# Designing a nanobody against a MarR family regulator

The target is a MarR family transcriptional regulator from Gammaproteobacteria.

Target sequence: MVAIRQITRGIDLYSKKMSKDFGLTSPQLMLMRTIQRDNHVTIRQLSEKTNMSQATATIILDRLEARGRVVRIRNQQDKRKVHALLTESGQQMLAQEPSILQPGFLEQFQALEIWEQNLILSSLQRLSSMMNTQD

Starting nanobody, numbered sequentially along the chain: QVQLQESGGGLVQAGGSLRLSCAASGSTSSIYVFGWYRQAPGKEREQVAGISSSGSTYYADSVKGRFTISRDNDTVYLQMNSLKPEDTAVYYCAALAAYKDDYRRAYRYWGQGTQVTVSS

Backbone model:
């Protein structure tokens, strides 16, 4: 369990650095990247893709909106559906390439042989599955 | 389609207060977000405050605790207290509008700006 603690600490330390350097929390970055990647994303889809509750996603979107990074609009055909859009300033912020993980991590991971990449990914996916108690 | 007009700028001594107002006109029912930005000479424009469609607020660290954004229908205010010479800048009102038949786009509109000068 030392390895899990070391991973968690590394993510926490980098998240603090990212907050100082970019003024973003990790959940804010995750939501913005998901909006950037997917067209017509609803709050429900966004919560599912980022593994957070709809209530949490709404709170974070609200903060991003106040900062002018996103805007939320209601779907004309189904007024219960609210879609999120990045503003130009939100797009520009993401163009600075902030990351949930340290910048060199991806390069190091991609340099591994495929079998080792798969071993690491499989192990993380299993641990993530074991940690999720809600379905 | 949205016009923004700022007012309330001026000269004030350090430690003083000013209240900026921004009146929106035109397609104001489409405005979801207001913000206040400032630009000092030789610097990039920065957001100092924002207010979301639900009324939640954002403040830059440099102004937190001193500035308060508020909204009354199509008018947004910035109460600036305990002003410092570093707050000297042109202050701009901004609005983010989204139209219900164009849910893929958000539009940003700017006011003309109002000068705030804080003397030491």
């Amino acid at each position: 369990m030392v390895a899990i603690r070391q991973i968690t600490r590394g993510i926490d330390l980098y998240s603090k650095k990212m907050s100082k350097d970019f003024g973003l929390t990790s959940p804010q970055l995750m939501l913005m990247r998901t909006i950037q990647r997917d067209n017509h994303v609803t709050i429900r889809q966004l919560s599912e893709k980022t593994n957070m509750s709809q209530a949490t996603a709404t709170i974070i979107l609200d903060r991003l909106e106040a900062r002018g990074r996103v805007v939320r609009i209601r779907n004309q055909q189904d007024k219960r559906k609210v879609h999120a859009l990045l503003t130009e300033s939100g797009q520009q912020m993401l163009a600075q390439e902030p990351s949930i993980l340290q910048p060199g991590f991806l390069e190091q991971f991609q340099a591994l042989e495929i079998w080792e990449q798969n071993l690491i990914l499989s192990s993380l996916q299993r641990l993530s599955s074991m940690m999720n108690t809600q379905d | 389609q949205v016009q923004l007009q700022e007012s309330g700028g001026g000269l004030v001594q350090a430690g003083g207060s000013l209240r900026l107002s921004c009146a929106a006109s035109g397609s104001t029912s489409s405005i979801y977000v207001f913000g206040w930005y400032r630009q000092a000479p030789g610097k990039e424009r920065e957001q100092v405050a924002g207010i979301s469609s639900s009324g939640s607020t954002y403040y830059a660290d440099s102004v937190k605790g001193r500035f308060t954004i508020s909204r009354d229908n199509d008018t947004v205010y910035l109460q600036m207290n305990s002003l410092k010479p570093e707050d000297t800048a042109v202050y701009y009102c901004a609005a983010l509008a989204a139209y219900k038949d164009d849910y893929r786009r958000a539009y940003r509109y700017w006011g003309q700006g109002t000068q705030v000068t804080v003397s030491s």

All structures here are computed models, and all binding outcomes are predictions drawn from them, not measurements.

## CDR3 and CDR2 side chains

The first candidate has proline in place of Arg104, a CDR3 residue that grazes the target's His40, Ile73 and Leu85. With proline in place, the target is predicted to be engaged far worse than by the incumbent, the best design so far. No reliable pose emerges, perhaps because proline restricts the loop's backbone.

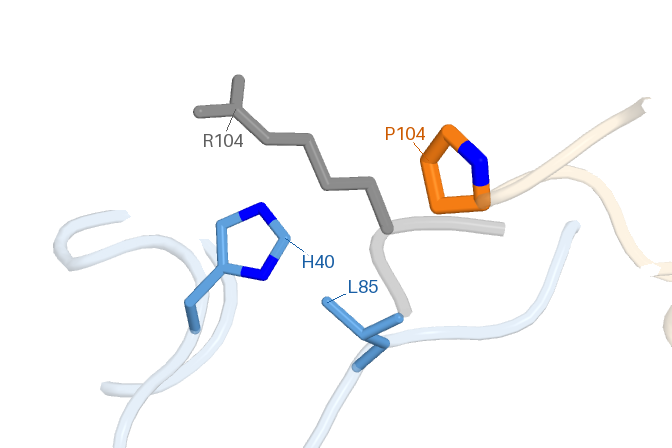
Proline (orange) in place of Arg104 (gray), with the target's His40 and Leu85 (blue). Throughout, dashed lines are the polar contacts of just the one model drawn; the text goes by what most predictions agree on, which may be fewer bonds.

Next comes lysine in place of Ser56, which hydrogen-bonds from CDR2 to the target's Asp62. The binder is expected to hold on far more loosely than the incumbent, and its position becomes uncertain. Lysine complements aspartate in charge but is probably too long to reproduce serine's close-range bond.

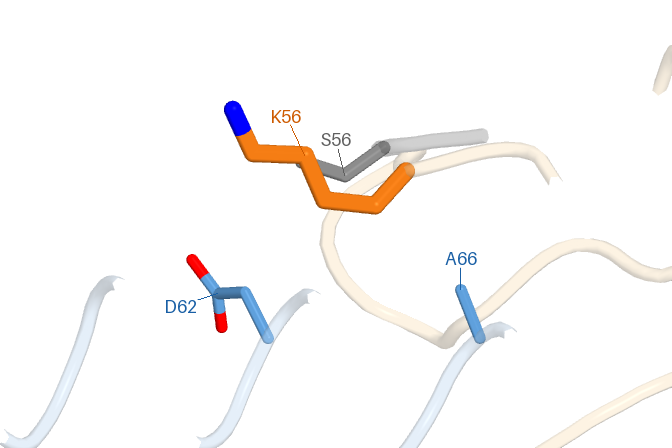
Lysine in place of Ser56, with the target's Asp62 and Ala66.

Another candidate has tryptophan in place of Ala106, a CDR3 residue resting against the target's Val71. The mutation severely compromises predicted affinity. The model finds no convincing arrangement, suggesting that the indole ring lacks room.

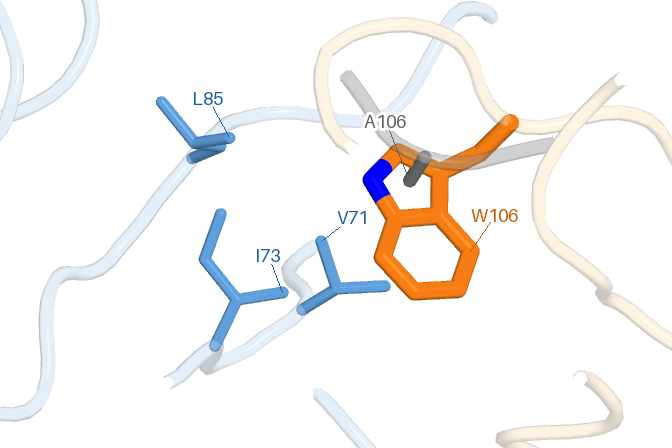
Tryptophan in place of Ala106, with the target's Val71, Ile73 and Leu85.

Valine in place of Ser52 alters a CDR2 residue that hydrogen-bonds to the target's Asp62 and lies against Glu65 and Ala66. The variant is modeled as a badly compromised binder, without a dependable pose. Valine has no hydroxyl to offer the aspartate, and its branch may crowd the helix.

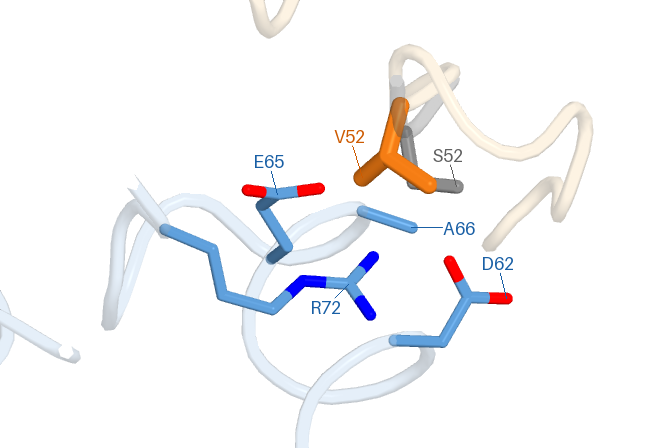
Valine in place of Ser52, overlaid on the earlier pose, with the target's Asp62, Glu65 and Ala66.

Also in CDR2, a candidate has isoleucine in place of Gly50, which just brushes the target's Ala66. The target is predicted to be engaged far worse than by the incumbent. No clear docking results, and glycine's lack of a side chain may be what lets the helix approach.

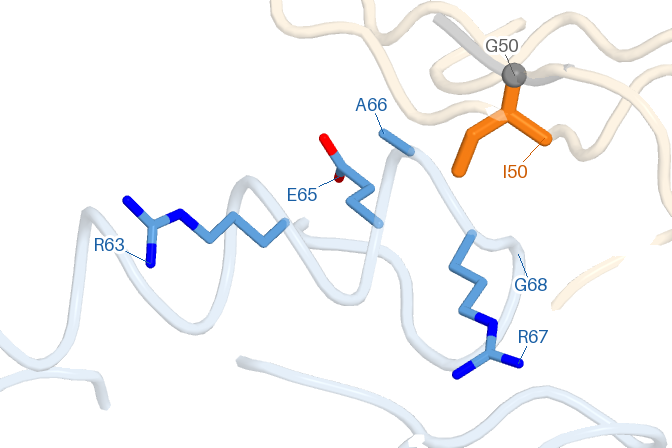
Isoleucine in place of Gly50, overlaid on the earlier pose, with the target's Glu65, Ala66 and Arg67.

Back in CDR3, tryptophan in place of Arg105 changes a residue in slight contact with the target's Leu85. The binder is expected to hold on more loosely than the incumbent. The pose is uncertain, and so faint an original contact does not explain the loss.

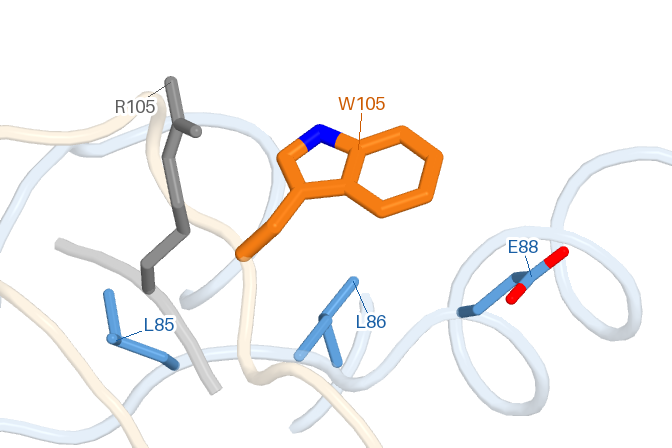
Tryptophan in place of Arg105, with the target's Leu85, Leu86 and Glu88.

Glycine in place of Asp101 removes a CDR3 side chain from a position that skims the target's Gln76. The mutation greatly compromises predicted affinity, leaving no trustworthy pose. Aspartate may help shape the loop, which glycine would make more flexible.

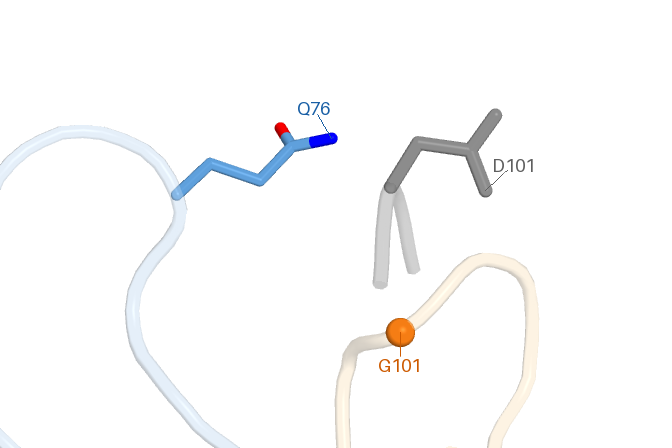
Glycine in place of Asp101, overlaid on the earlier pose, with the target's Gln76.

## CDR1 and the target's strand

The next candidate has arginine in place of Tyr32, which leans on the target's Val71. It is modeled as an improved binder and becomes the incumbent. Arg32 hydrogen-bonds to the backbone of the target's Arg72, so the gain may come from a long, flexible donor reaching the strand.

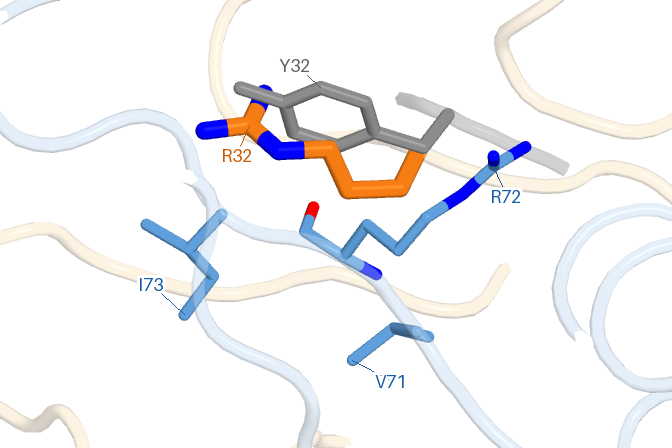
Arginine in place of Tyr32, with the target's Val71, Arg72 and Ile73.

## Along the CDR3 loop

Tyrosine in place of Arg104 revisits a residue that now sits against the target's His40. The target is predicted to be engaged better than by the incumbent, and the mutation is kept. Tyr104 both packs against His40 and hydrogen-bonds to it. A polar aromatic ring plausibly suits histidine, without the backbone restriction proline imposes.

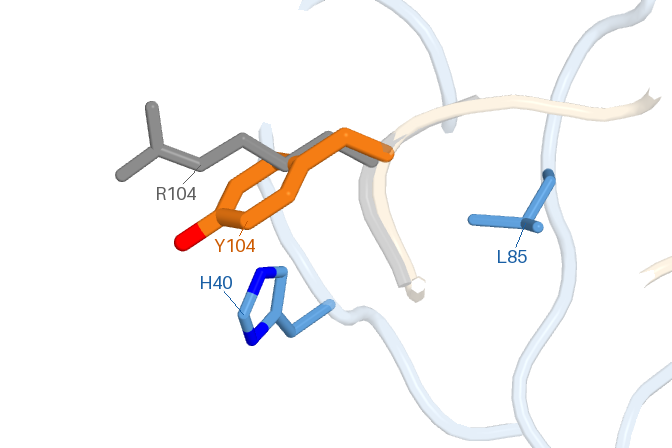
Tyrosine in place of Arg104, with the target's His40 and Leu85.

Next is asparagine in place of Tyr103, which contacts the target's His40, Ile73, Asn75 and His83 and hydrogen-bonds to the backbone of Gln76. The binder is expected to hold on about as tightly as the incumbent, which stays. Asn103 bonds to His40 through its own backbone, and the binder's Ala106 leaves Val71. Neighboring Tyr104 picks up the target's Ile73 and Leu85, probably compensating for the missing ring.

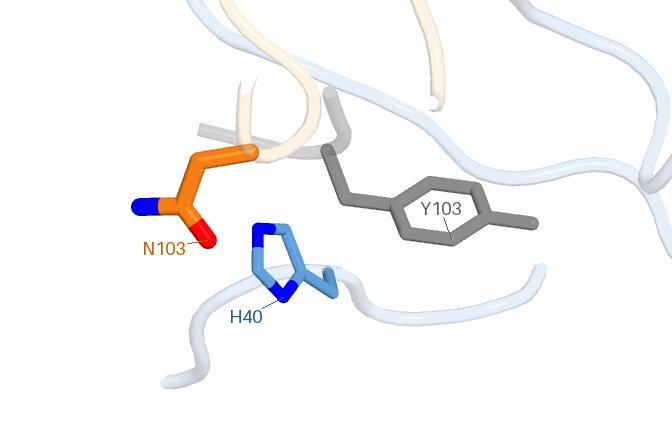
Asparagine in place of Tyr103, with the earlier binder overlaid on the new pose, beside the target's His40.

Threonine in place of Arg108 alters a residue that hydrogen-bonds to the backbone of the target's Gly68. The mutation boosts predicted affinity and is carried forward. Thr108 only grazes the target's Thr87 and Glu88, but the binder's Arg32 now meets Val71 and its Tyr104 meets Asn39. The shorter side chain may let the loops settle better, outweighing the lost bond.

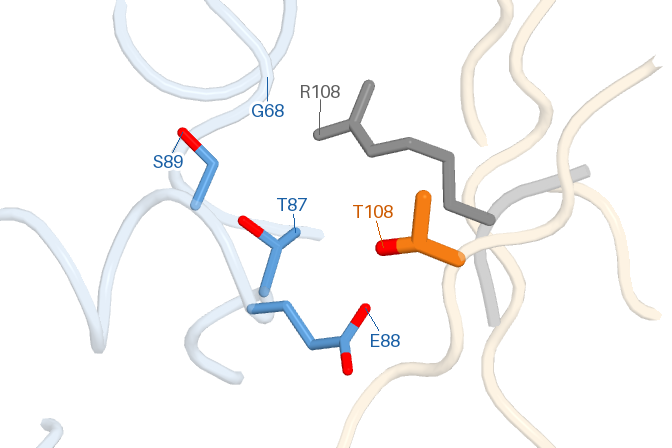
Threonine in place of Arg108, with the target's Gly68, Thr87 and Glu88.

Lysine in place of Tyr107 changes a residue with no persistent target contact. The variant is modeled as equivalent to the incumbent and is not kept. Lys107 also stays clear of the target. The binder's Tyr103 gives up Ile73, Asn75 and its bond to Gln76, while Tyr104 gains Ile73 and both packs against and bonds to His83, apparently an even trade.

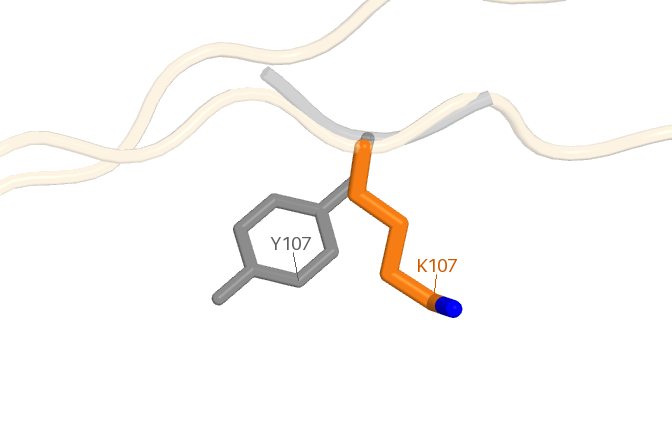
Lysine in place of Tyr107, with no target residue close enough to draw.

Another candidate has tyrosine in place of Lys100, which lies against the target's Gln76. The target is predicted to be engaged as well as by the incumbent, so lysine stays. Tyr100 spreads over the target's Ile73, Arg74 and Gln76 and bonds to the Arg74 backbone, while the binder's Tyr104 reaches His83. These gains are probably offset as Tyr103 again loses Ile73, Asn75 and its Gln76 bond.

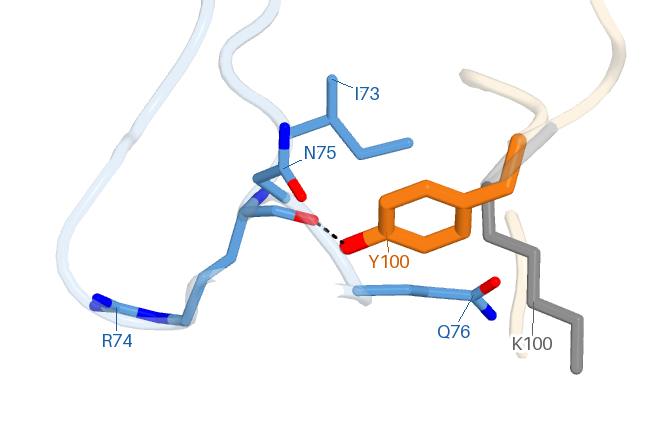
Tyrosine in place of Lys100, with the target's Ile73, Arg74 and Gln76.

Phenylalanine in place of Tyr103 removes the hydroxyl from a residue that touches the target's Ile73, Asn75 and His83 and bonds to the Gln76 backbone. The binder is expected to hold on about as tightly as the incumbent, which stays. Phe103 keeps the packing and adds His40 but lacks the bond. As with asparagine, that bond appears dispensable.

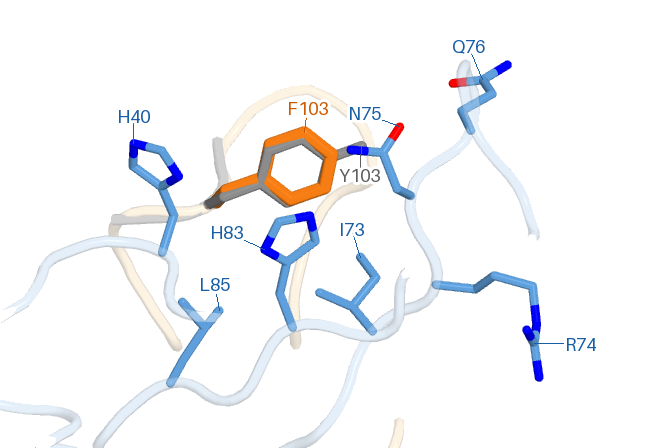
Phenylalanine in place of Tyr103, with the target's His40, Ile73, Asn75, Gln76 and His83.

## Packing against helix and strand

In CDR2, phenylalanine in place of Tyr58 changes a ring lying on the target's Ala66 and Arg67. The mutation spares predicted affinity and is not adopted. Phe58 makes the same contacts, suggesting that the hydroxyl contributes little.

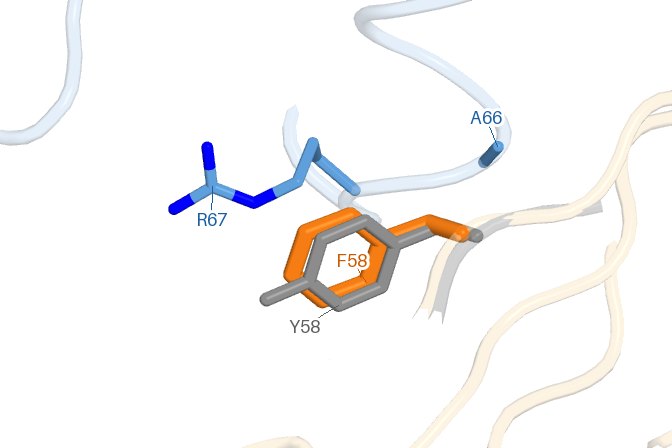
Phenylalanine in place of Tyr58, with the target's Ala66 and Arg67.

In CDR3, methionine in place of Ala98 enlarges a residue that abuts the target's Ile73. The variant is modeled as a badly compromised binder, and alanine stays. Met98 reaches the target's Val71, Ile73 and Leu85, but the binder's Arg32 loses Val71. Its Tyr103 leaves Asn75 and the Gln76 backbone, instead touching and bonding to Gln76 elsewhere. The added bulk probably displaces neighbors from a snug fit.

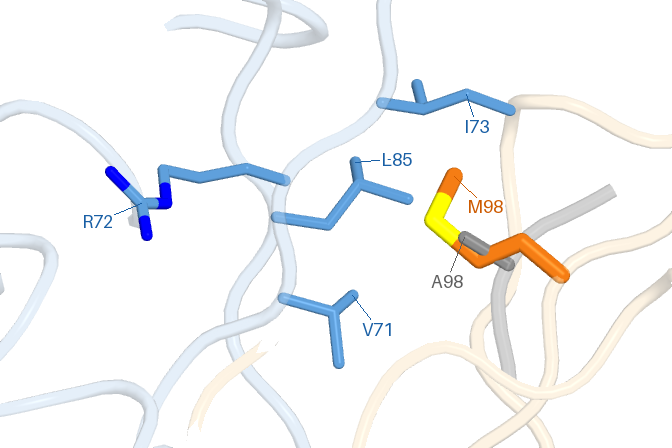
Methionine in place of Ala98, with the target's Val71, Ile73 and Leu85.

## The resulting complex

The best design carries arginine in place of Tyr32, tyrosine in place of Arg104 and threonine in place of Arg108. It is predicted to bind far better than the starting nanobody, with a confidently modeled interface.

Its sequence: QVQLQESGGGLVQAGGSLRLSCAASGSTSSIRVFGWYRQAPGKEREQVAGISSSGSTYYADSVKGRFTISRDNDTVYLQMNSLKPEDTAVYYCAALAAYKDDYYRAYTYWGQGTQVTVSS

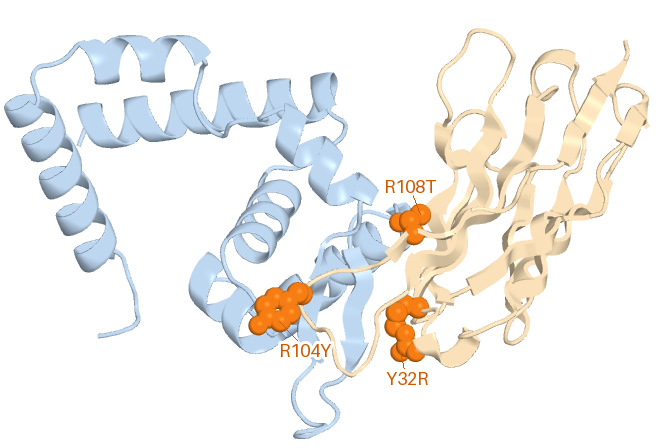
The whole complex, with the target pale blue, the binder pale orange and the mutated side chains as orange spheres.

## What this target wants

At the target's helix, the predictions favor small hydrogen-bonding side chains. The binder's Ser52, Ser54 and Ser56 bond to Asp62, and Ser53 bonds to Glu65. Its Val33 and framework Gln47 also meet this helix, as does position 58, where tyrosine or phenylalanine serves.

Around the target's Val71 and Ile73, they favor arginine at binder position 32 and alanine at 98 and 106, with Leu96 packing alongside. Toward the target's Asn39 and His40, they favor tyrosine at 104. The hydrogen bonds first seen for Arg32 and Tyr104 are absent from the final model, so their packing may matter as much. Short threonine is preferred to arginine at 108, while positions 100, 103 and 107 tolerate the changes tried.

The predictions disfavor added bulk at binder positions 50, 52, 56, 98 and 106, as well as glycine at 101, proline at 104 and tryptophan at 105. A new contact is best judged together with what its neighbors lose.